Side-chain preferences of a minibinder against dihydrofolate reductase

The target was dihydrofolate reductase from Gammaproteobacteria.

Target sequence: MRYVSIIVAKSENNVIGSNGQLPWHLSEDLKKFKSITMGKPMIMGRNTFESIGKALPGRKNIILTRNLNYSAENVCIVNTIEKAIEACGEHKEIMIIGGGEIYKAFLGITNRLYLTNVDIEIEGDVFFPEINLSHWNLISREDYPRTTQRNIGFNMEILERC

Starting binder sequence: SDAEELLFFFKMFLKSTLHVLKMYIAEGDKKGVKILLNRFKLSIKQFRKEFKEAGDKKVTKEFERLLKKYVKKIKKALQ

The predicted pose of the binder on its target:
């Protein structure tokens, strides 16, 4: 069984950043992102990749864009969801890392969610797609209360489609 | 490397912060601006600690360069 998984951090009012990052630093979230994605293929949009400027090591970096003339070192460029999945080979879990348009494109075939729910309302113009929770089982939840250094609480949930 | 991945998230954090700041300014939401800037300062303190712990001097230098660049952009947006 293959997992097509979304990993995302979002606010209480469902805001995600343009590239799936909120304007807060959550050290535990970044640590989990690396742990969860390492050794797995990652599918992202062009804007997300351009934010980093180069491929993240230890993970196959697949850029889904309509512009097949786009090129960059150590990445795979594809222009369809089908080709993006094909580029993942035989990996048992495929990671969808954003941004918002990529999340929308993959949500229909996604069967696992790694959600970081940040306890803040924030202004934003990119939102995570609406989820019908009756179609999802909660697998795990970890709570991270506020600290003096961070002063923002969050939790991390794993959901799987029924 | 750990330091390079941290730099990736830092770049995204900077861009997102500036974007949201400009939205609060455009809406005249002074409370939102104040909260965002306070959280920016706290996040920078934590990023700096983590870049030190990662121990990559080249990446740490790039972190400081980017921070200086974006602090300038933030000050300009507030004017």

All structures and changes in binding described here came from a computational prediction of each variant's interface, and none was measured.

The p.Lys15Asn mutant, altered in the binder's first helix, came out level with the starting sequence in the prediction. Lysine had only grazed target Glu50 and Ser51, and asparagine made similarly faint contact with target Asn19 and Ser51, so there was probably little to gain or lose. The starting design remained the parent sequence, the one on which the next mutant was built and against which it was judged.

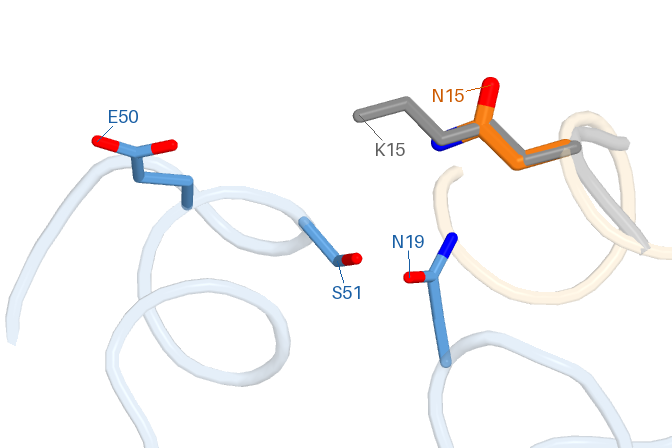
The p.Lys15Asn substitution, with the old side chain in gray, the new one in orange and target Asn19, Glu50 and Ser51 in blue. Dashes in these pictures mark polar contacts in a single prediction; the text goes by what most predictions agree on, which may be fewer bonds.

Also in the first helix, p.Phe9His made no appreciable difference to the prediction and was not kept. Phenylalanine had rested against Leu30 and Phe33 on a target helix. The smaller, more polar histidine reached only Leu30, and binder Glu5 lost contact with target Leu56, but the interface apparently tolerated both losses.

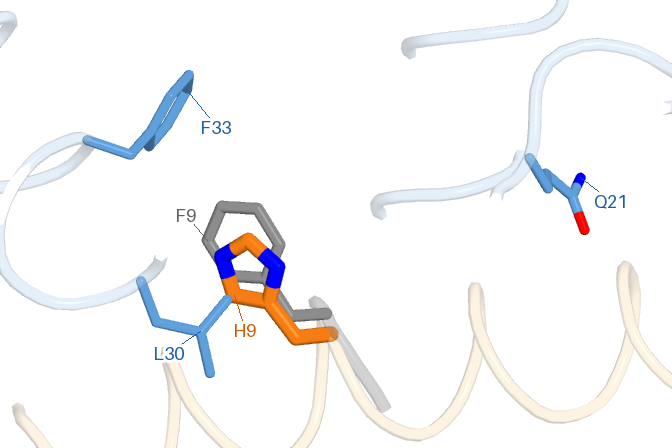
The p.Phe9His substitution beside target Gln21, Leu30 and Phe33.

In the second helix, p.Leu36Ile tied with the parent sequence, which was retained. Leucine had lain against target Pro23, whereas isoleucine, which branches closer to the backbone, hardly reached it. Binder Val20 also lost contact with target Ile122, while binder Arg39 gained a hydrogen bond to the backbone of target Asn151. These changes may have offset one another.

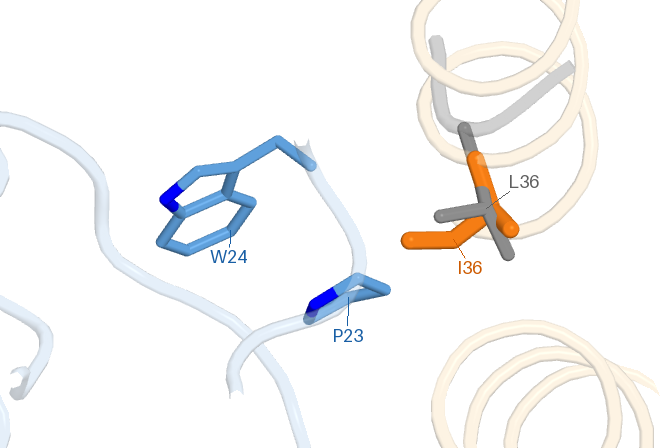
The p.Leu36Ile substitution near target Pro23 and Trp24.

The p.Phe9Tyr mutant came out behind in the prediction and was dropped. It could not be placed reliably on the target, so there were no new contacts to compare. Since histidine had been tolerated here, polarity alone seemed an unlikely cause. The added hydroxyl may have made the side chain too long for the nonpolar site that phenylalanine occupied beside target Leu30 and Phe33.

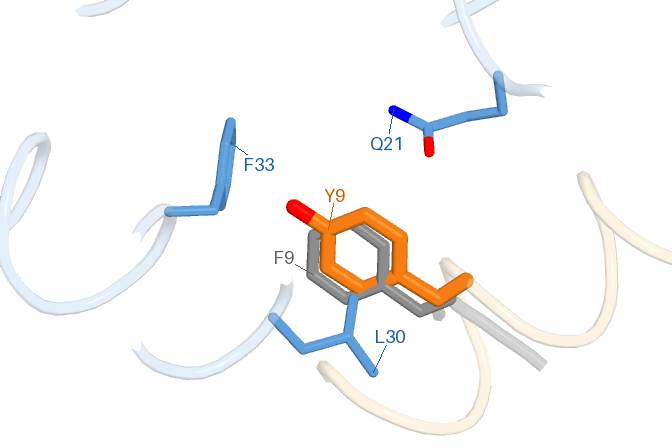
The p.Phe9Tyr substitution with target Gln21, Leu30 and Phe33.

With p.His19Arg, in the first helix, the prediction was essentially unchanged, and the parent sequence stood. Histidine had touched target Asp125 and hydrogen-bonded to it. Arginine formed a salt bridge with that aspartate and also lay against target Ser18, with a hydrogen bond. The cost of ordering a long side chain and stripping away its water may have cancelled the added attraction.

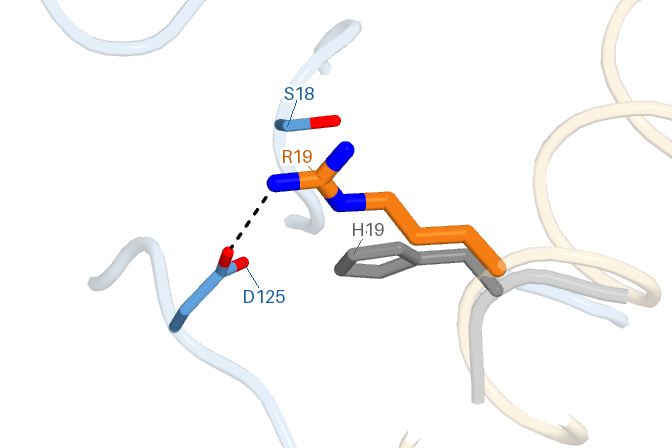
The p.His19Arg substitution alongside target Ser18 and Asp125.

The first-helix substitution p.Ser16Glu came out ahead in the prediction. Serine had hydrogen-bonded to the backbone of target Gln21 and touched Leu22 and Pro23 in the same loop. Glutamate kept the latter two contacts, added target Gly17 and bonded to the backbone of target Ser18 instead. Its greater reach and its carboxylate, a good acceptor for backbone amides, probably suited this loop. Glu16 became part of the parent sequence.

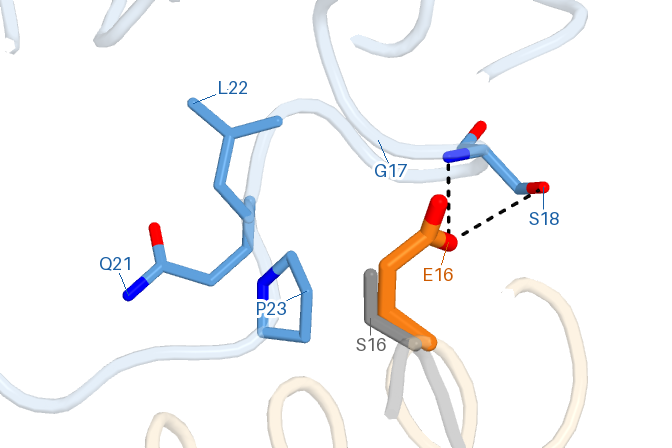
The p.Ser16Glu substitution among target Gly17, Ser18, Gln21, Leu22 and Pro23.

In the second helix, p.Arg39Gly came out far ahead in the prediction and was carried forward. Arginine had leaned on target Ile120 and Ile152, while glycine only brushed target Trp24. The gains appeared on the binder's first helix: the backbone of Phe9 hydrogen-bonded to target Gln21, Lys15 met target Asn19, and Met12 shifted from target Asn19 to Gly20. Glycine usually destabilizes helices, but removing a bulky, charged side chain from beside two nonpolar residues may have let the whole binder settle more favorably.

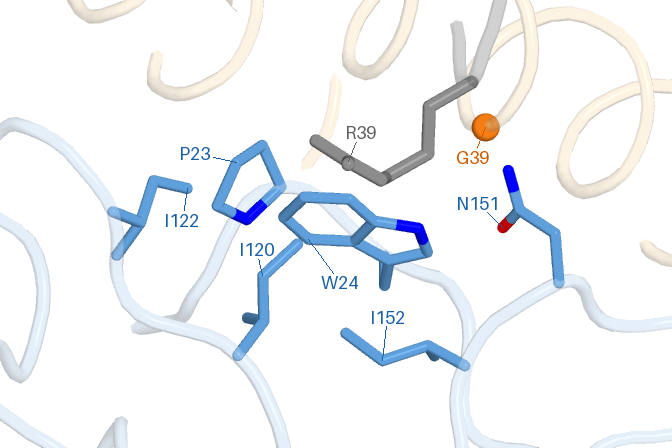
The p.Arg39Gly substitution with target Pro23, Trp24, Ile120, Ile122, Asn151 and Ile152.

The prediction put p.Phe8Ile, in the first helix, ahead of the parent sequence. Phenylalanine had contacted target Ile52 and Leu56. Isoleucine kept Ile52 and exchanged Leu56 for target Lys54, which also formed a salt bridge with binder Glu4, as it had in the starting design. A compact aliphatic group plausibly fitted this loop better than a broad ring. Ile8 joined Glu16 and Gly39 in the parent sequence.

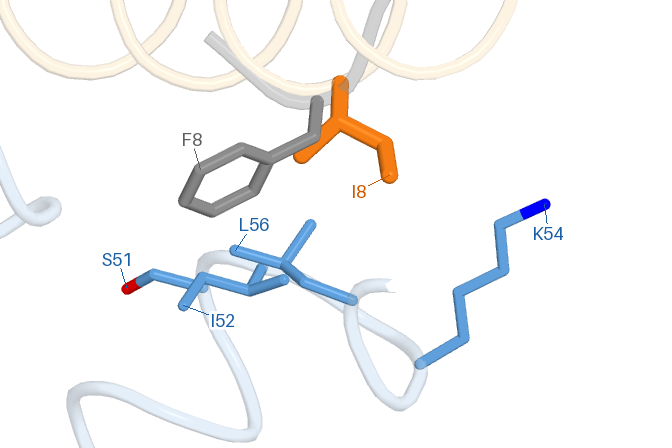
The p.Phe8Ile substitution beside target Ser51, Ile52, Lys54 and Leu56.

Late in the first helix, p.Tyr24Arg fell behind in the prediction and was discarded. Tyrosine had lain against target Glu123 and hydrogen-bonded to its backbone, whereas arginine only skimmed target Glu121, Ile122 and Glu123. Binder Phe9 lost its hydrogen bond to target Gln21, and binder Met12 and His19 lost their packing against target Gln21 and Asp125, respectively. A positive charge near this acidic loop apparently could not replace a well-seated ring.

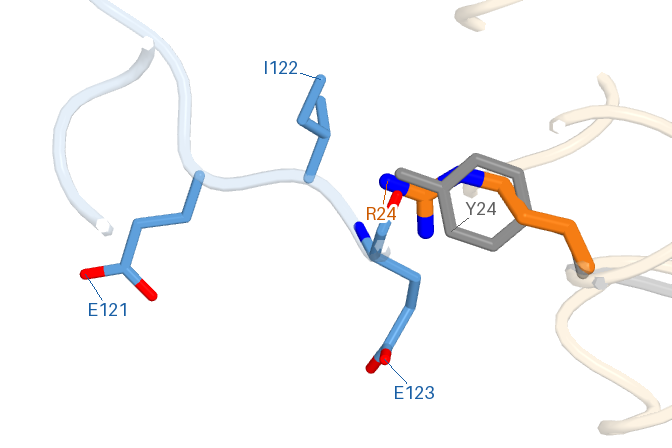
The p.Tyr24Arg substitution near target Glu121, Ile122 and Glu123.

The p.His19Lys mutant came out neither ahead nor behind, so histidine stayed. In this parent sequence, histidine hydrogen-bonded to both Ser18 and Asp125 of the target. Lysine kept a bond to Ser18, rested against it and formed a salt bridge with Asp125. As with arginine, pairing the charges brought no evident advantage in predicted binding.

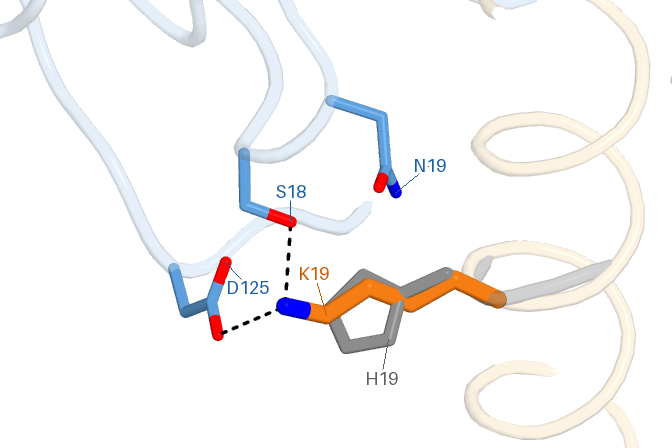
The p.His19Lys substitution with target Ser18, Asn19 and Asp125.

Near the binder's amino terminus, p.Glu4Gly left the prediction about where it had been and was not adopted. The salt bridge from glutamate to target Lys54 disappeared, and glycine made no consistent contact in its place. That ion pair therefore seemed dispensable, which also made it an unlikely explanation for the gain from p.Phe8Ile.

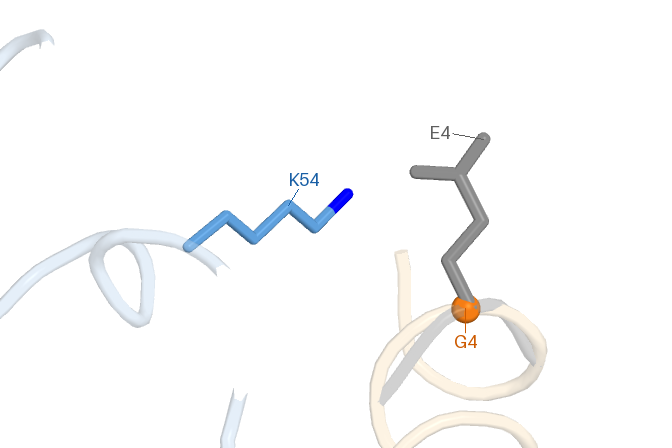
The p.Glu4Gly substitution and target Lys54.

The p.His19Tyr mutant finished even with the parent sequence and was set aside. Like histidine, tyrosine touched target Asp125 and hydrogen-bonded to it, but it lay against target Ser18 without such a bond. Binder Glu16 also lost a hydrogen bond to that serine. Every residue tried at position 19 could engage the aspartate, which may have been why they fared alike.

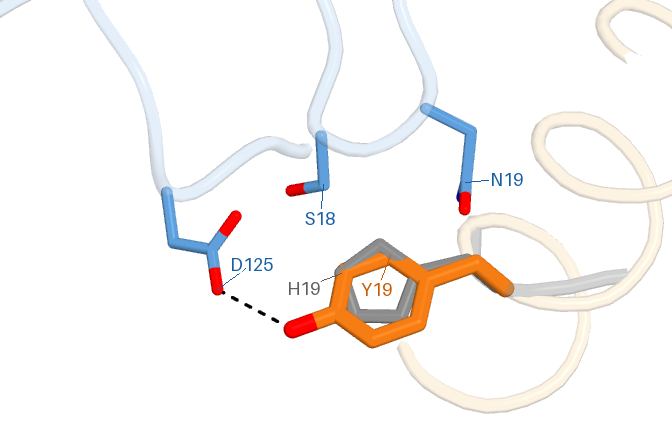
The p.His19Tyr substitution alongside target Ser18, Asn19 and Asp125.

The second-helix substitution p.Ser43Thr came out far behind in the prediction, and serine was retained. Serine had sat against target His25 and hydrogen-bonded to its backbone, while threonine kept the contact without the bond. Binder Leu42 also lost contact with target Gln149 and Arg150, although binder Phe9 gained packing against target Gln21. The extra methyl group probably crowded a close approach, turning the hydroxyl away and displacing the neighboring part of the helix.

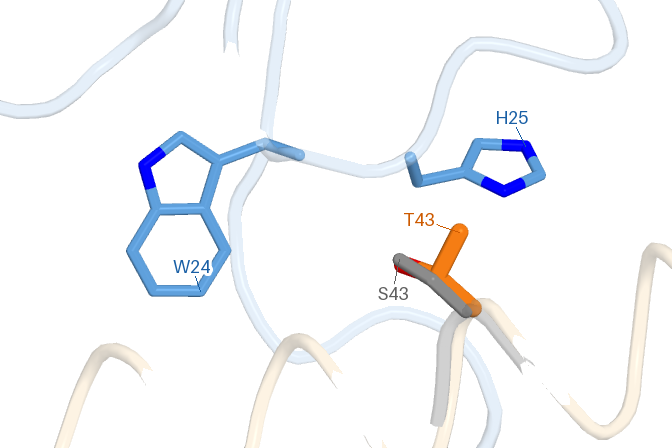
The p.Ser43Thr substitution beside target Trp24 and His25.

For p.Tyr24His the prediction was roughly a draw, leaving the parent sequence unchanged. Histidine preserved both the contact with target Glu123 and the hydrogen bond to its backbone, and it also touched target Ile122. Elsewhere, binder Glu16 settled against target Asn19, and the backbone of binder Ile35 bonded to target Asn151. Set beside the arginine result, this suggested that position 24 favored a ring able to form a hydrogen bond.

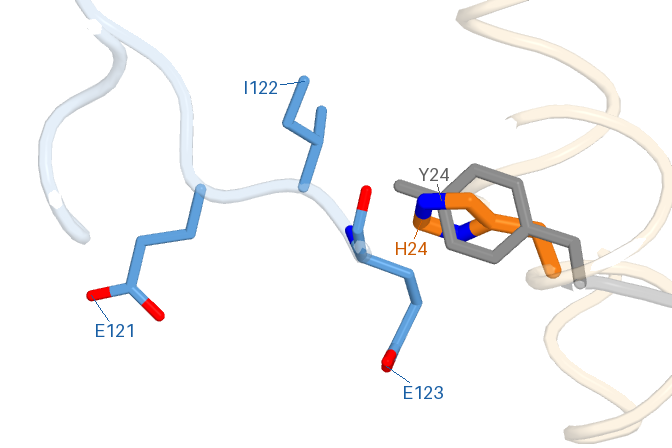
The p.Tyr24His substitution with target Glu121, Ile122 and Glu123.

In the middle of the first helix, p.Met12Phe came out behind in the prediction and was not kept. Methionine had fitted among target Gly20, Gln21, Ser51 and Ile52, and phenylalanine retained all but Gly20. Binder Ile8 and Val20 lost contact with target Lys54 and Pro23, respectively, and binder Gln46 lost its hydrogen bond to target Ser27. Such scattered losses suggested that the rigid ring shifted the binder, where flexible methionine had adapted to the space between two loops.

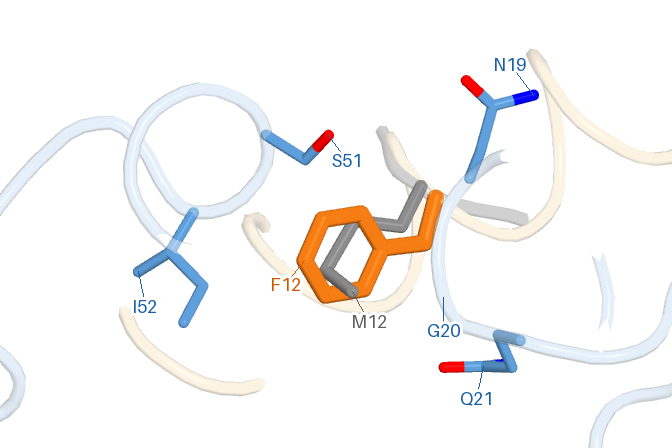
The p.Met12Phe substitution among target Asn19, Gly20, Gln21, Ser51 and Ile52.

The best design overall carried p.Phe8Ile, p.Ser16Glu and p.Arg39Gly. It came out far ahead of the starting sequence in the prediction, and its interface was modelled with confidence.

Final binder sequence: SDAEELLIFFKMFLKETLHVLKMYIAEGDKKGVKILLNGFKLSIKQFRKEFKEAGDKKVTKEFERLLKKYVKKIKKALQ

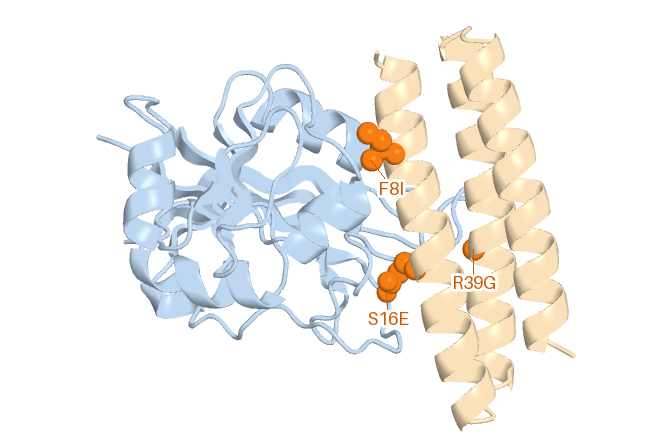
The whole final complex, with the target in pale blue, the binder in pale orange and the substituted positions 8, 16 and 39 as orange spheres.

Along the binder's first helix, the predictions favored nonpolar side chains of closely matched size: isoleucine at position 8 against target Ile52, methionine at 12 between the target's loops, and phenylalanine at 9 against target Leu30 and Phe33, though histidine also served there. Further along, they favored glutamate at 16 to bond with the loop around target Ser18, a polar partner for target Asp125 at 19, and tyrosine or histidine at 24 for the backbone of target Glu123. Binder Glu5, Phe13 and Glu50 contacted target Arg59, Trp24 and His25, respectively, but their importance went untested.

On the second helix, the predictions favored small residues, with glycine over arginine at position 39 and serine at 43 to reach the backbone of target His25. These two positions gave the largest differences. The choices to avoid were arginine at 39 and threonine at 43 above all, followed by tyrosine at 9, phenylalanine at 8 or 12, serine at 16 and arginine at 24. Adding a salt bridge at position 19 or removing one at 4 changed little, so predicted binding seemed to depend more on close fit and on hydrogen bonds to the backbone of the target's loops.